# Shaping a minibinder against the 43kDa postsynaptic protein

The target is the 43kDa postsynaptic protein, possibly just one domain of it.

Target sequence: MSAQSEGNYAEALQNYYEAMRLEIDPYDRSYILYNIGLIHTSNGEHTKALEYYFRALERNPFLPQAFNNMAVICHYVRLSPL

Starting binder sequence: DLQKELVKAIENFAEAAEELVEEDEDSSLARRIIKWLNKQVKKFKKFGPSSKKAIKILKKMIKKLEEVLQ

Structure prediction before any mutation:
């Protein structure tokens, strides 16, 4: 993880986790899960990012941005393969 | 227009995943994608006819990925 982002990402994740504990609209939950995925993408944690995009789309499949970001993850995994 | 954007995004994902699996035979990621896609086909059925094209693309993607893994 890069040192410049580590504290901000941890705080943001904590805030999103707390929001998920609250009773919220299912579309709000999918938005929260999607944003957790974005944080993991920014951290280079591709497997974690993919899992959160999966969970977001399971709650609301009408998120084109999540599908596009999963395509990007596949691209990164393919190009750094060995 | 949201439906058109969604279909394009699914197509982008399908193309990227197919290329990944064709180049990497030991692909636990591909198996995970297939398992998830099967779940999504079931969920898309709940959205009625507006999701028919998305279901078709997802099923085609599943079949292609399974062929590569065999």
């Amino acid at each position: 993880m890069s040192a410049q982002s580590e504290g901000n990402y941890a705080e943001a994740l904590q805030n999103y986790y707390e929001a998920m504990r609250l009773e919220i609209d299912p579309y709000d939950r999918s938005y929260i899960l999607y944003n957790i995925g974005l944080i993991h993408t920014s951290n280079g944690e591709h497997t974690k990012a993919l899992e959160y995009y999966f969970r977001a789309l399971e709650r609301n499949p009408f998120l084109p941005q999540a599908f596009n970001n999963m395509a990007v993850i596949c691209h990164y995994v393919r190009l750094s393969p060995l | 227009d949201l439906q058109k954007e969604l279909v394009k995004a699914i197509e982008n994902f399908a193309e990227a995943a197919e290329e990944l699996v064709e180049e990497d035979e030991d692909s636990s990621l591909a198996r995970r994608i297939i398992k998830w896609l099967n779940k999504q086909v079931k969920k898309f059925k709940k959205f009625g006819p507006s999701s028919k094209k998305a279901i078709k693309i997802l099923k085609k993607m599943i079949k292609k990925l399974e062929e590569v893994l065999q």

The structures and binding changes described here are all computed predictions, not measurements.

## The middle of the binder's first helix

Does F to L at position 13 strengthen binding to the target? No, predicted binding gets far weaker. The binder's F13 lies against target residues F67, M70, A71 and C74, and with leucine there the binder cannot be placed reliably. Leucine is also hydrophobic, so the ring's size and flat shape probably matter. The starting design remains the incumbent, the best so far and the base for the next mutant.

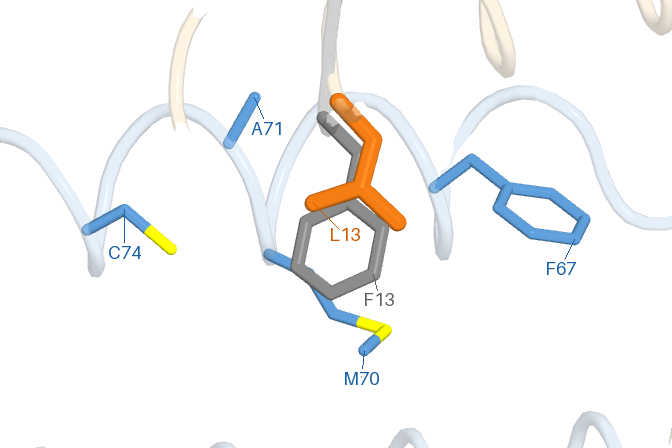
F to L at binder position 13, with the old side chain in gray, the new one in orange, and target residues F67, M70, A71 and C74 in blue. In every panel, a dashed line is a polar contact in that particular model; some don't hold up in repeat predictions, and the text doesn't count them.

Do I to L at position 10 and A to S at position 17 affect binding? They seem to: modelled binding weakens, and both are dropped. Binder residue 10 still meets the target's F67, and residue 17 still only grazes the target's C74, so the contacts don't explain the loss.

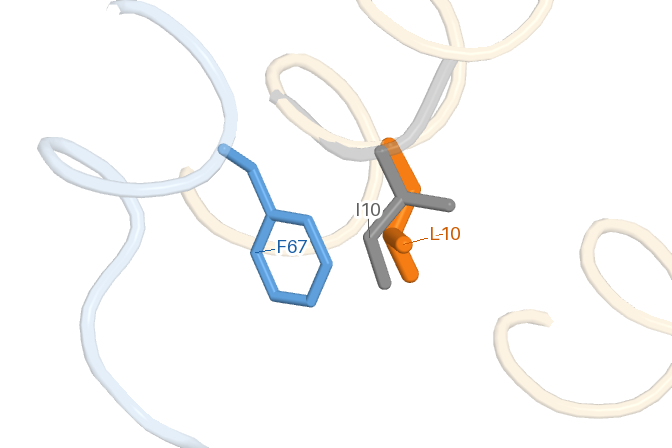
I to L at binder position 10, beside target F67.

## Around the target's F54 and F67

Is the effect of W to R at position 36 on affinity positive, negative, or null? Positive, in the prediction. On the binder's second helix, W36 touches target F54, L57, E58, F67 and M70 and hydrogen-bonds to the backbone of F54. Arginine gives up much of this but stays against F54 and forms a salt bridge with E58, suggesting that a positive charge suits this acidic edge.

Nearby, binder F13 gains contact with target F54 while binder R32 loses it, and binder Q40 shifts from target E58 to L57. This mutant becomes the incumbent.

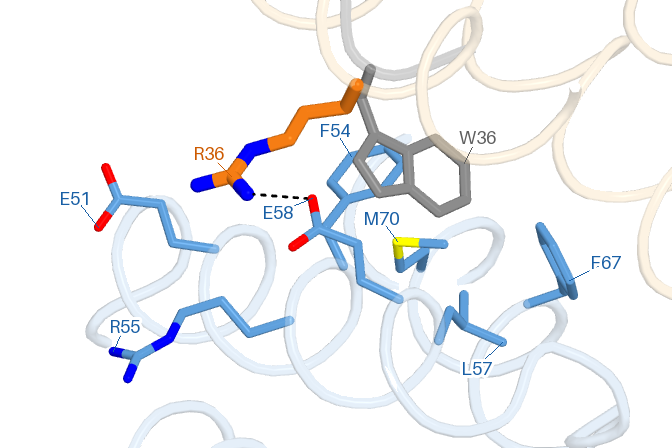
W to R at binder position 36, with target residues including E51, F54, L57 and E58.

Is binding lost with F to M at position 13 and R to N at position 32? Yes, predicted binding declines steeply, and the incumbent stays. Methionine reaches target F67 and M70 but misses F54, A71 and C74, while asparagine gives up a salt bridge to target E51. Either the thinner packing or the missing charge could be responsible.

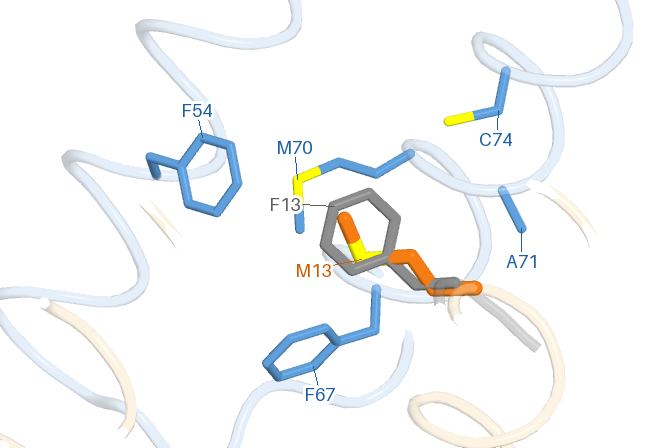
F to M at binder position 13, among target F54, F67, M70, A71 and C74.

Might D to S at position 1 and Q to L at position 40 loosen the binder's hold? No, the predicted hold becomes firmer, and both replacements join the incumbent. Binder residue 1 has no lasting target contact in either form. At position 40, glutamine touches only target L57, whereas leucine also reaches F54, E58 and F67. Filling this largely hydrophobic patch is the likelier explanation, though neither replacement is tested alone.

The binder's K39 also gains contact with target E58, and its K43 with target R59 and P61, while its R32 loses the salt bridge to target E51.

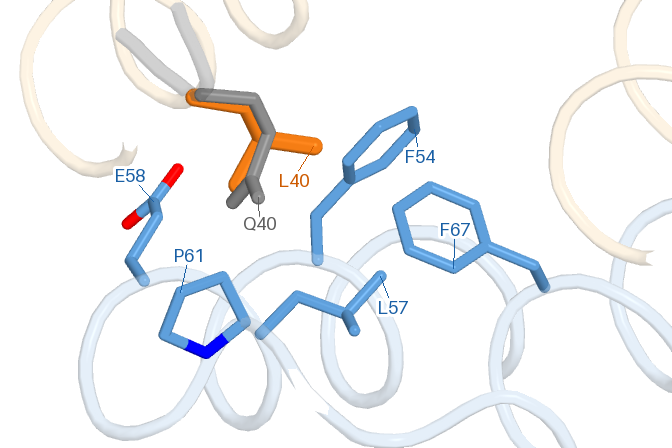
Q to L at binder position 40, with target F54, L57, E58, P61 and F67.

## From the target's loop to H75 and R78

Do L to K at position 6 and F to Y at position 47 strengthen binding? No, computed binding gets much weaker, so neither is kept. Binder L6 covers target F62, P64 and F67, of which lysine retains only F62. Tyrosine keeps target P61 and adds a hydrogen bond to the backbone of R59, but leaves F62. Binder K43 and F44 lose contacts around this loop too. Both replacements bring polar groups to a nonpolar surface, and either may disturb it.

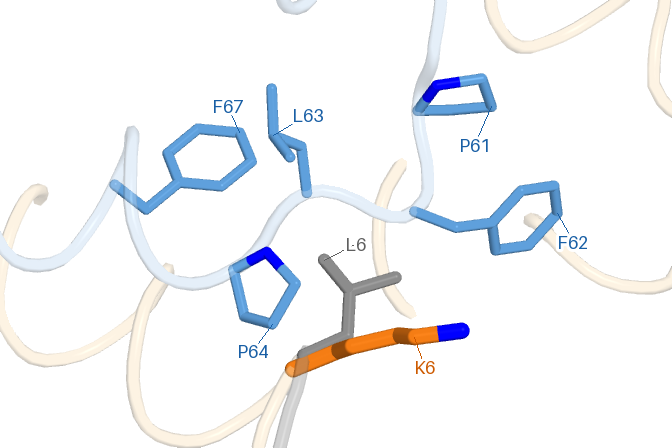
L to K at binder position 6, facing target P61, F62, L63, P64 and F67.

Do A to E at position 16 and S to K at position 28 affect binding? They don't appear to in the prediction, and the incumbent stands. Glutamate keeps alanine's contacts with target A71 and H75, adding a hydrogen bond to H75 and a salt bridge to R78. Binder residue 28 makes no steady contact either way. The new polar bonds may only repay the cost of taking these groups away from water.

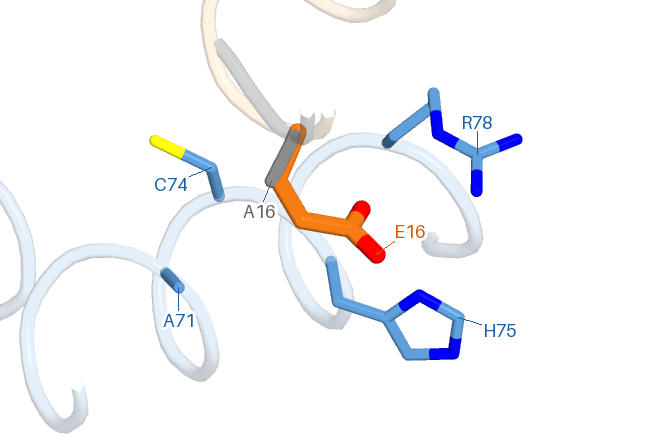
A to E at binder position 16, near target A71, C74, H75 and R78.

Is the effect of A to L at position 16 and L to D at position 40 positive, negative, or null? Strongly negative for predicted affinity, and the pair is discarded. Binder L16 touches target A71 and H75, just as alanine does. Binder D40, however, loses leucine's packing against target F54, L57, E58 and F67 and puts a negative charge beside E58. That looks like the main cost, although it isn't isolated.

Elsewhere, binder N12 loses its hydrogen bond to target N68, and binder K43 leaves target R59 and P61. New contacts from binder L6 to target P61 and binder F47 to target Y27 evidently don't compensate.

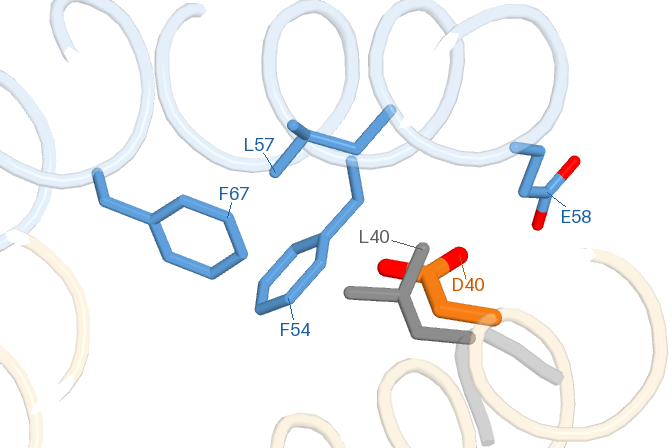
L to D at binder position 40, with target F54, L57, E58 and F67.

Is binding lost with E to L at position 19? No, modelled binding is preserved. In the incumbent, E19 only brushes target H75 and R78, while leucine rests against R78. This contact at the rim seems to add little, and the binder keeps E19.

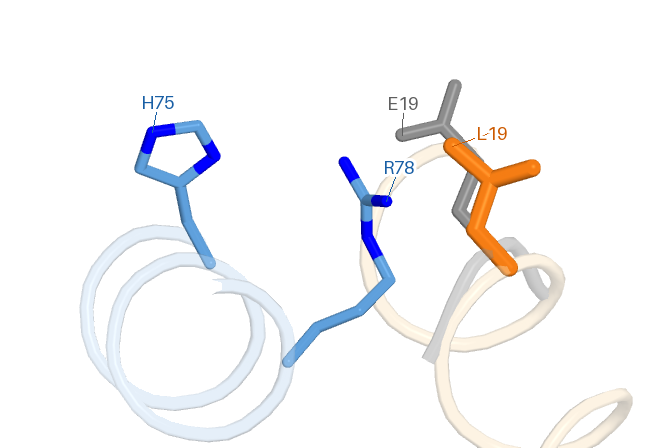
E to L at binder position 19, beside target H75 and R78.

Could A to Q at position 16 and K to E at position 43 reduce the binder's hold? No, the predicted hold is essentially unaffected, and neither is adopted. Glutamine stays against target A71 and hydrogen-bonds to H75. Glutamate keeps target E58 and P61 but loses R59. Meanwhile, binder N12 gains target A71, and binder F13 loses target C74. The tolerated charge reversal suggests that position 43 does not depend on being positive.

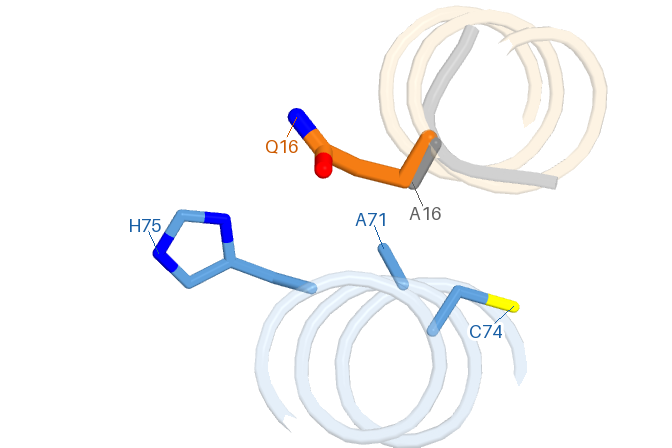
A to Q at binder position 16, near target A71, C74 and H75.

## Around the target's P64 and F67

Do L to Y at position 2 and F to H at position 13 strengthen binding? No, predicted binding gets far weaker, and both are rejected. The incumbent's L2 sits on target P64, and its F13 spans target F54, F67, M70, A71 and C74. The mutant has no trustworthy bound arrangement to compare. Histidine's smaller, more polar ring may suit that greasy patch poorly, but the tyrosine could contribute too.

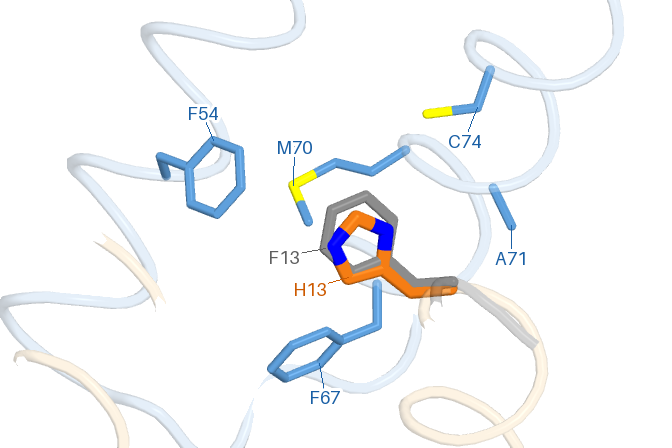
F to H at binder position 13, with target F54, F67, M70, A71 and C74.

Does E to Q at position 5 affect how the binder binds? It doesn't appear to: computed binding is about level, so the binder keeps E5. Both side chains lean on target P64, a contact that presumably needs no charge.

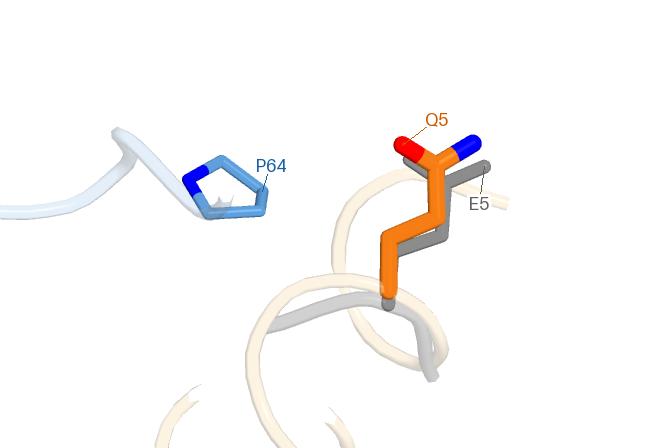
E to Q at binder position 5, next to target P64.

Is the effect of L to V at position 6 and R to I at position 32 positive, negative, or null? About null for predicted affinity, leaving the incumbent in place. The shorter valine keeps target F62 and P64 but no longer reaches F67. Its neighbours may compensate, as binder L2 picks up target F62 and binder A9 picks up target F67. Binder R32 only skims target T47, so little is lost when isoleucine makes no stable contact.

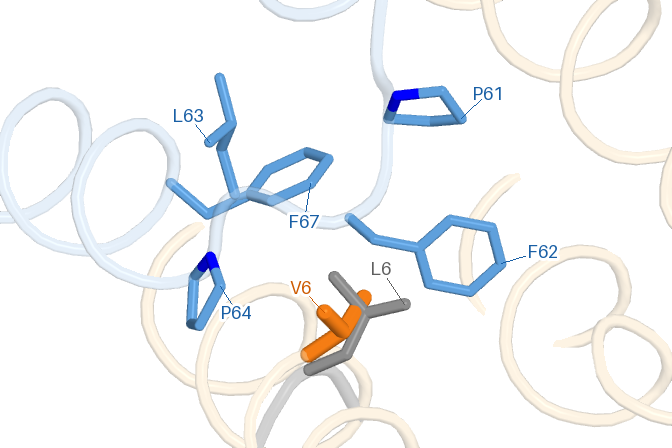
L to V at binder position 6, with target P61, F62, L63, P64 and F67.

Is binding lost with F to I at position 13 and F to E at position 47? Yes, predicted binding declines sharply, and neither carries forward. The binder loses one ring from the patch around target F67 and M70 and another from target P61 and F62, and no dependable complex emerges. Branched isoleucine and charged glutamate are both plausibly poor substitutes, but their effects can't be separated.

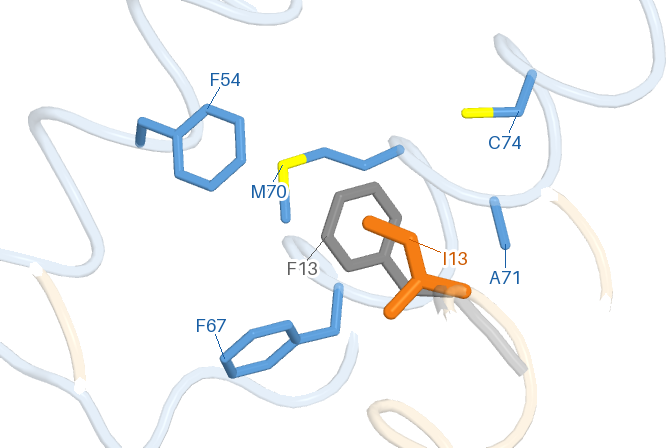
F to I at binder position 13, among target F54, F67, M70, A71 and C74.

Would I to V at position 10 and K to V at position 43 loosen the hold? No, the modelled hold hardly changes, and the incumbent stays. Binder V10 meets target F67 as isoleucine does, while binder V43 keeps target E58 and P61 and lets go of R59. The smaller side chains apparently preserve enough packing.

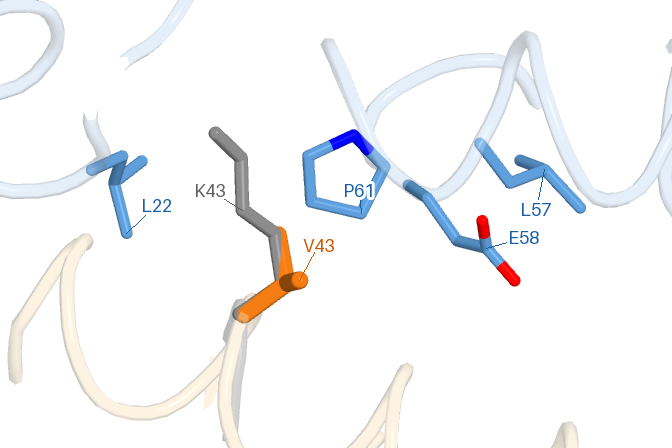
K to V at binder position 43, with the old binder overlaid on the new pose near target L22, L57, E58 and P61.

Do E to Q at position 5 and I to V at position 10 together strengthen binding? No, predicted binding gets weaker, and the pair is dropped. The two positions keep their respective contacts with target P64 and F67, but binder L6 slips off target P64, and binder K43 off target R59 and P61. Each replacement is tolerated in an earlier mutant, so small shifts may be adding up here.

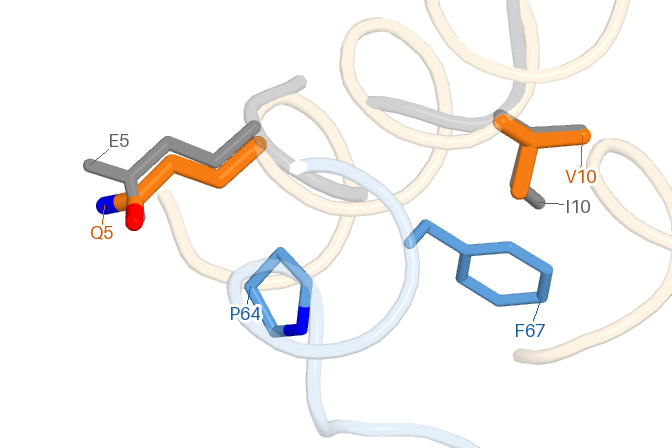
E to Q at binder position 5 and I to V at position 10, with target P64 and F67.

## The whole interface

The best design carries D to S at position 1, W to R at position 36 and Q to L at position 40. Its interface is modelled with confidence, and it is predicted to bind far better than the start.

Final binder sequence: SLQKELVKAIENFAEAAEELVEEDEDSSLARRIIKRLNKLVKKFKKFGPSSKKAIKILKKMIKKLEEVLQ

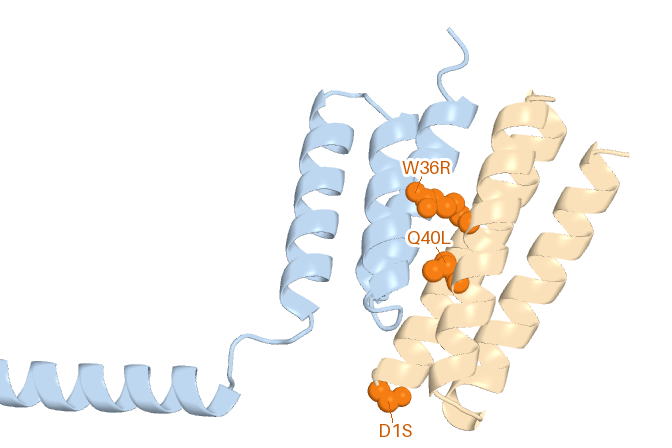
The final complex, with the target in pale blue, the binder in pale orange, and side chains that differ from the start as orange spheres.

The predictions favor a hydrophobic centre with a matching charge at its edge. On the binder, that means phenylalanine at 13 against target F54, F67, M70, A71 and C74, leucine at 40 against target F54, L57 and F67, and arginine at 36, which in the final design pairs with target E51 and E58. Around the target's P61, F62 and P64, they favor nonpolar binder residues, such as leucine or valine at 6 and phenylalanine at 47.

Binder positions 5, 16, 19 and 43 look more forgiving, and extra contacts with target H75 and R78 bring no predicted gain. Every mutant that replaces binder F13 fares far worse. Charges at binder positions 6 and 47, and an acid at 40, also look best avoided, though that evidence comes from paired replacements. Even conservative replacements near target P64 and F67 can weaken predicted binding when combined.